User: The target is protein YciF from Verrucomicrobiota, and the binder is an antibody Fv. What is the site like?

Target: MKLDTLQKLYTEELRDLYNAENQLLKALPKMAKAASSEELKNAFEKHLEQTKGHVERLEQVFEELGETRRVRHAVL

Starting design: VH: EVQLQESGPGLVKPGGSLSLSCAASGFTFSDYWMSWVRQTPERGLEWVAYIKPDGSVNYAPSTVKGRFTVSRDNAKNTLYLQMNSLTSEDTAVYYCAAIEVLSVLGRSYWGQGTLVTVSS VL: DIQMTQSPASLSASVGDRVTITCRASENSNSFVAWYQQKPGKSPKLLVYNDDELKEGVPSRFSGSGSGTDFSLTISSLQPEDFATYYCQHGLMRTQTFGSGTKLEIK

Computed backbone of the complex, before any changes:
Amino acid sequence: MKLDTLQKLYTEELRDLYNAENQLLKALPKMAKAASSEELKNAFEKHLEQTKGHVERLEQVFEELGETRRVRHAVL
Amino acid sequence: EVQLQESGPGLVKPGGSLSLSCAASGFTFSDYWMSWVRQTPERGLEWVAYIKPDGSVNYAPSTVKGRFTVSRDNAKNTLYLQMNSLTSEDTAVYYCAAIEVLSVLGRSYWGQGTLVTVSS
Amino acid sequence: DIQMTQSPASLSASVGDRVTITCRASENSNSFVAWYQQKPGKSPKLLVYNDDELKEGVPSRFSGSGSGTDFSLTISSLQPEDFATYYCQHGLMRTQTFGSGTKLEIK
């Protein structure tokens, strides 16, 4: 198995994770806004802050690899 | 009521240094990401940096590289900007802001802005 | 970095007109676009966030739309107080980019 093939597979896994984390970034504010209790709202906002941290680290990894951050999962 | 108030000297010669501060009130400063944003008529609004609650900073990569340092004092509710090696390209109105990095929750607080002039 | 191409740079319109201002992102990575209004001598005011969410207290004639790389701000019936400069903003967690601005003049 060639090194660049392993790097391409690894990069695709990172793009999948990046897309999933960005979907959470879109969903969590909506869940917080719709929350029926202050406790639940706070939990969603805490999760949002954690998700921001994940996305920032992924952006840094893509920069170090010289790879694009573009969203790739347009599933047909 | 949320208030952000910038301070610091407004005039400096090329190659000089200038410190800005921003006093914050009306919110829990230590929980907020804080920003410096600057503005000129020809370039419009330009992000300078964000600083997180824990003091870590993300800087605009091409504009302020290595010349600007952002810090905060959570006990004093104060945001700081140290600017070194200034050029005429750094002449701008500088805003202190509590705005969201990704704009997902609609939080947006801005100071009045302070003019920094770099000229001979 | 993402480049934001905002157009038009300036625009004149009459009260009651429908006005649309556009921003194009150089790549499709996320859609967290905000729109700001700025009047002379004042700091920017948030109108729209998260692409299409209207900030509380902003008149309903303002709306945001778009996804991917193409985003717009629409004023459905222009009012005299809408004279201002408008900026889009797109962000990644590590970098932020504002559009170049659209100066809107009301006739």

Reply: The site is helical, with acidic E49, E56, E59 and E63, basic K26 and K52, and nonpolar L25, P29, L48 and V55. Binder residues carry VH or VL, target residues have no prefix, and numbering is sequential along each chain. All structures and outcomes here are computed predictions, unconfirmed by experiment.

User: What does VL T95R do?

Reply: It ties with the starting design by the score. The CDR-L3 threonine has no steady contact, and arginine only grazes E63. VH Y50 gains a hydrogen bond to E56, but the start remains the current lead.

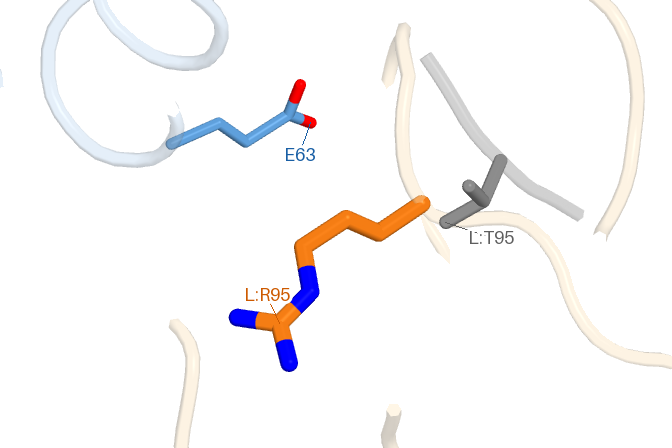
VL T95R near E63, with the old side chain gray, the new one orange and target residues blue. In every panel, a dashed line is a polar contact in that particular model; the text follows the consensus of the predictions, so the two can differ.

User: And VH L102Y?

Reply: This mutant performs about the same in silico and is not kept. Tyrosine preserves the CDR-H3 leucine's packing against L25 and adds a backbone hydrogen bond to K52. VL F32 loses L25, possibly offsetting that gain.

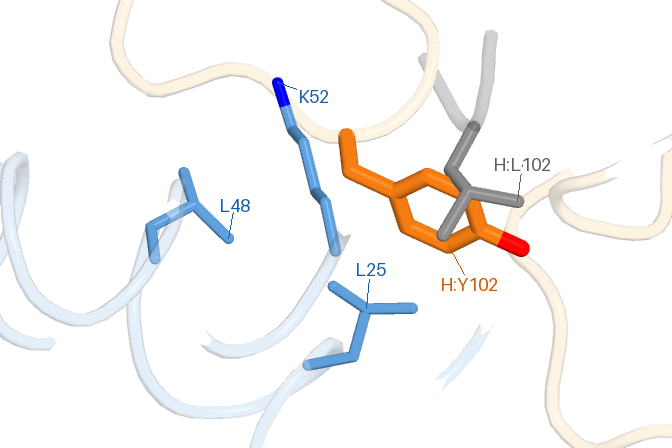
VH L102Y with L25, L48 and K52, the old binder overlaid on the new pose.

User: What about VH W33Y with VL R94H?

Reply: The pair is level with the current lead, which stays. In CDR-H1, tryptophan's hydrogen bond to E49 dwindles to a faint contact. In CDR-L3, histidine keeps the backbone bond to E59 and most of the packing. Its hydrogen bonds to E59 and E63 may compensate for arginine's lost salt bridge to E63.

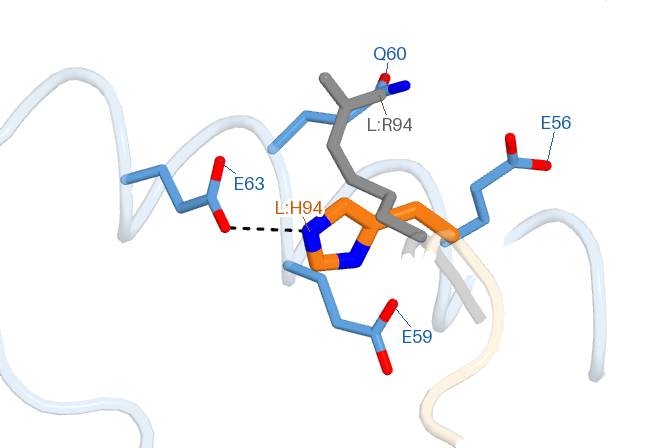
VL R94H with E56, E59, Q60 and E63.

User: And VL M93H with VL R94H?

Reply: This mutant is far inferior by the score. It has no reliable pose, so its contacts are unknown. The original methionine lies against K52, V55 and E56. Since VL R94H is tolerated alongside VH W33Y, losing that flexible, nonpolar side chain is the likelier cause, though it is not isolated.

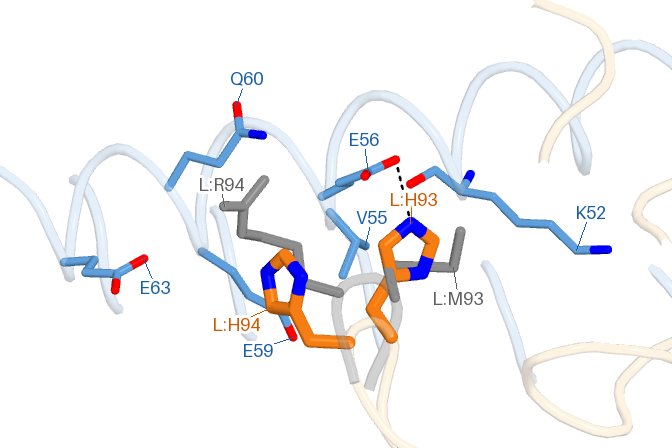
VL M93H and VL R94H with K52, V55, E56, E59 and E63.

User: How does VL R94Y fare?

Reply: It underperforms heavily in silico, and its placement is uncertain. Arginine lies along E56, E59 and Q60 and pairs with E63. A bulky, neutral tyrosine may fit this acidic patch less well than either arginine or the smaller histidine.

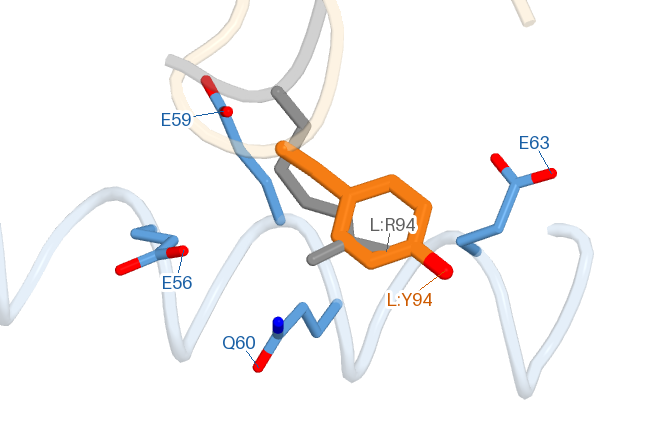
VL R94Y with E56, E59, Q60 and E63.

User: What happens with VL N28T?

Reply: The score is essentially unchanged, and the current lead stands. A backbone-to-backbone hydrogen bond from CDR-L1 to V71 disappears, as does VL L92's packing against R69, suggesting that these contacts contribute little.

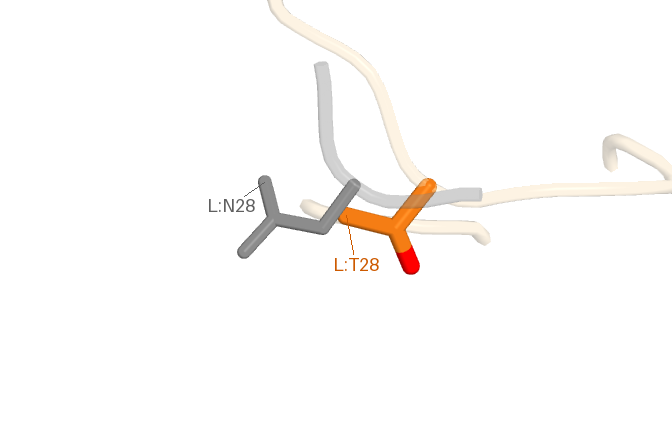
VL N28T, with no target residue close enough to draw.

User: And VH N58I?

Reply: It is a draw in silico, so asparagine stays. Its CDR-H2 hydrogen bond to E56 gives way to a glancing isoleucine contact, while VL N30 gains a bond to N19. The lost bond seems dispensable or compensated here.

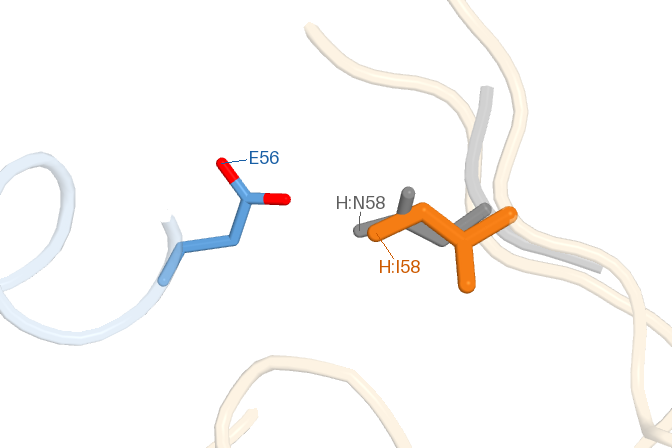
VH N58I with E56.

User: What about VH W33Y with VL T95R?

Reply: This mutant outperforms the start in silico and becomes the current lead. Tyrosine hydrogen-bonds to E49 as tryptophan does, the arginine makes no steady contact, and VL N30 gains a bond to N19. These contacts hardly explain the gain. VL T95R alone is neutral and VH W33Y is not isolated, so credit goes to the pair.

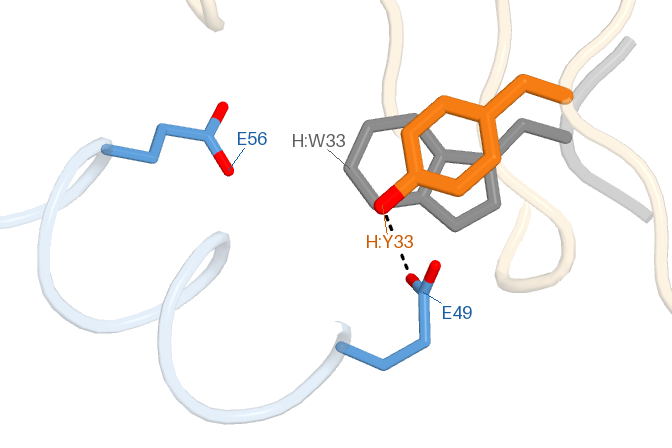
VH W33Y with E49 and E56.

User: What does VH V101K do?

Reply: It is superior by the score and is carried forward. Valine has no lasting contact, and lysine merely brushes K52. Nearby in CDR-H3, VH L102 trades L25 for E45 and VH S103 gains a backbone hydrogen bond to K52, so the benefit may come from the loop settling differently.

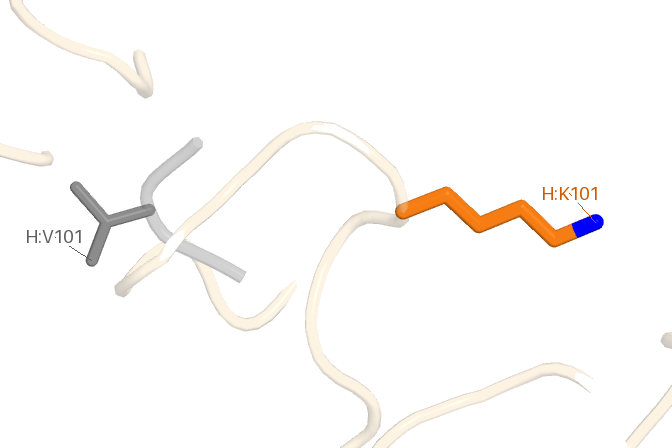
VH V101K, the old binder overlaid on the new pose, with no target residue close enough to draw.

User: And VH L102Y, VH S103G, VH G106A and VL E53D together?

Reply: The combination outperforms the current lead in silico and replaces it. VH Y102 rests against E45 and L48, where leucine meets K33 and E45. VH G103 gives up serine's backbone bond to K52 and skims P29, while VH A106, like the glycine before it, has no steady contact. In CDR-L2, the shorter VL D53 moves its salt bridge from K33 to K30. VH L105 also regains P29 and L48, so better coverage of this nonpolar patch may help, but no single mutation can take the credit.

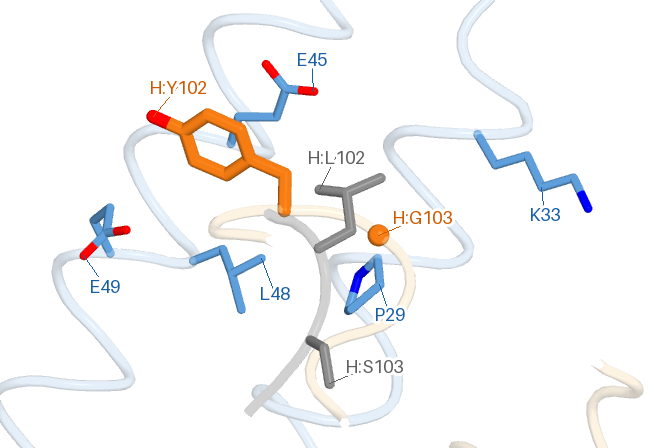
VH L102Y and VH S103G with P29, K33, E45, L48 and E49.

User: How about VH N58K, VH K101L, VL N50W and VL D53Q?

Reply: By the score, this mutant is inferior by a wide margin, and no dependable pose emerges. In the current lead, VH N58 bonds to E56, VH K101 lies against E49, VL N50 bonds to K26's backbone and VL D53 pairs with K30. Removing complementary charges and crowding K26 with tryptophan are plausible causes.

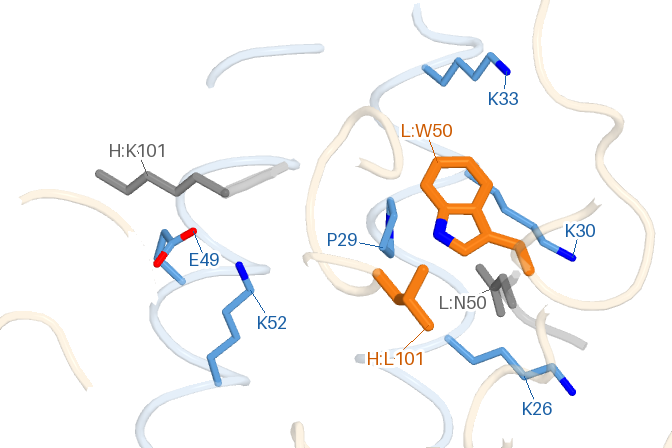
VL N50W and VH K101L with K26, P29, K30, K33, E49 and K52.

User: And VH P53K with VH N58I?

Reply: The pair underperforms in silico. Lysine forms a salt bridge to E49 that proline cannot, and isoleucine replaces the hydrogen bond to E56 with packing. However, the pose shifts: VH Y33 loses K52, VH P61 loses E63, and VH Y102 leaves L48 for P29 and K33. VH N58I is neutral in the starting design, so replacing the rigid proline may be responsible.

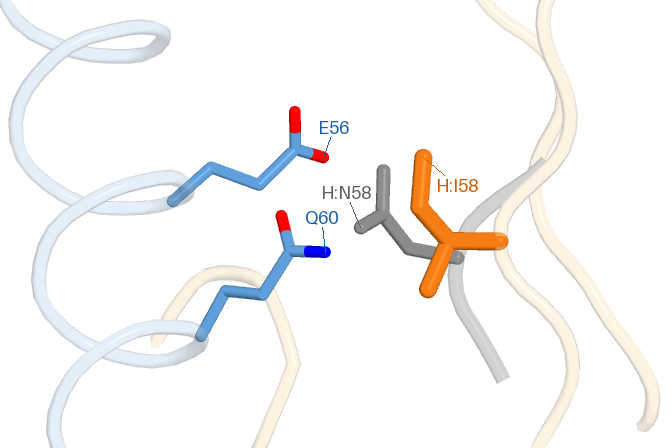
VH N58I with E56 and Q60.

User: What of VH Y33F, VL N30I, VL F32K and VL D53Q?

Reply: This set is far inferior by the score and cannot be placed with confidence. It removes the hydroxyl available to E49 and the charge paired with K30, puts a nonpolar residue where asparagine meets Q23, and swaps the ring against K26 for a like charge. Any of these could hurt.

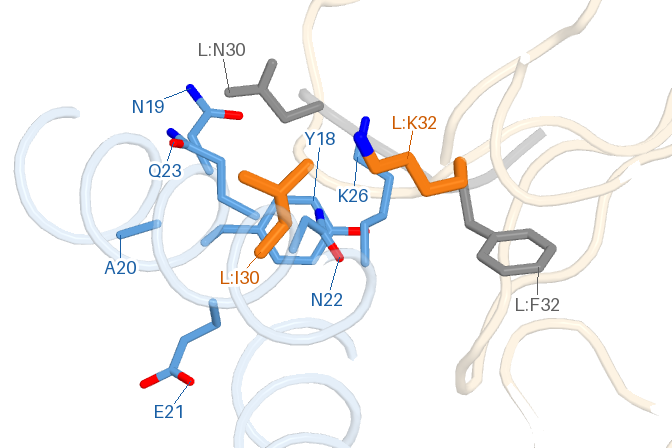
VL N30I and VL F32K overlaid on the current lead's pose, with Y18, N19, N22, Q23 and K26.

User: And VH Y102F, VH G103S, VL N50R and VL L92I?

Reply: In silico, the mutant underperforms severely. Phenylalanine keeps E45 but loses L48, arginine forfeits asparagine's hold on K26, and VH L105 comes off P29 and L48. Serine restores a backbone bond to K52 and isoleucine settles against N22 and L25, but these gains apparently cannot offset the losses.

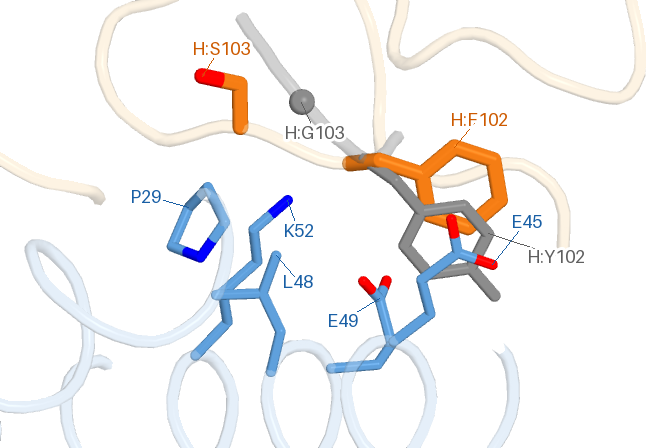
VH Y102F and VH G103S with P29, E45, L48, E49 and K52.

User: What about VH N58L with VL S31E?

Reply: It is greatly inferior by the score. Leucine loses the hydrogen bond to E56, and glutamate loses serine's bond to N22 while scarcely reaching K26. The binder shifts, bringing VL F32 onto P29 and K30 but breaking VH packing against K52, E56 and E63. Either mutation could drive this.

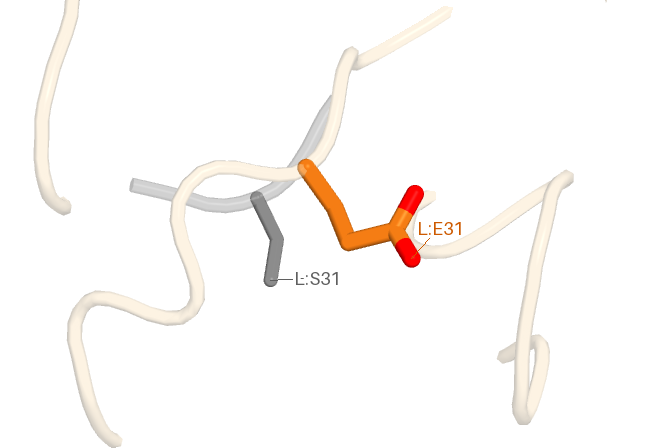
VL S31E, the old binder overlaid on the new pose, with no target residue close enough to draw.

User: Which design is best overall?

Reply: The current lead, which is far superior to the start by the score and has a confidently predicted interface. It carries VH W33Y, VH V101K, VH L102Y, VH S103G, VH G106A, VL E53D and VL T95R.

Final design: VH: EVQLQESGPGLVKPGGSLSLSCAASGFTFSDYYMSWVRQTPERGLEWVAYIKPDGSVNYAPSTVKGRFTVSRDNAKNTLYLQMNSLTSEDTAVYYCAAIEKYGVLARSYWGQGTLVTVSS VL: DIQMTQSPASLSASVGDRVTITCRASENSNSFVAWYQQKPGKSPKLLVYNDDDLKEGVPSRFSGSGSGTDFSLTISSLQPEDFATYYCQHGLMRRQTFGSGTKLEIK

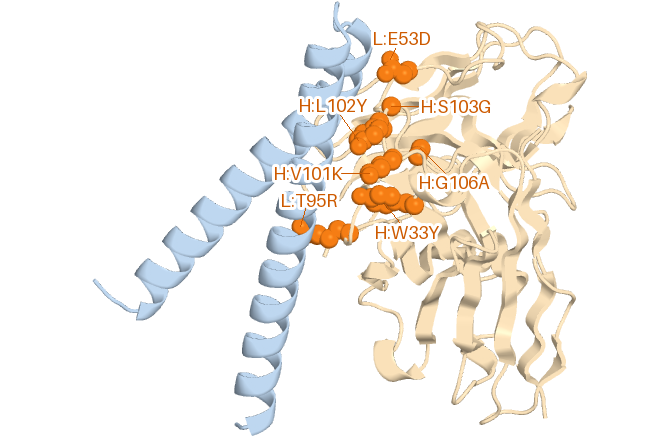
The final complex, with the target pale blue, the binder pale orange and the changed side chains as orange spheres.

User: So what does this target want from a binder?

Reply: The predictions favor matched charges around nonpolar packing. On the acidic side, they favor VH K52 and the hydrogen-bonding VH Y50 at E56, VH Y33 and VH K101 at E49, and VL R94 at E59 and E63. On the basic side, they favor VL N50 and acidic VL D51 at K26, with VL D52 and VL D53 at K30. Packing comes from VH Y102 and VH L105 around L48, VL M93 over V55, and VL F32 against K26.

They disfavor tyrosine in place of VL R94, and combinations that replace VL M93 or VH P53, put bulky residues at VL N50, or strip polar partners from N22, K26 and K30. An added salt bridge need not improve predicted binding if the surrounding packing is disturbed.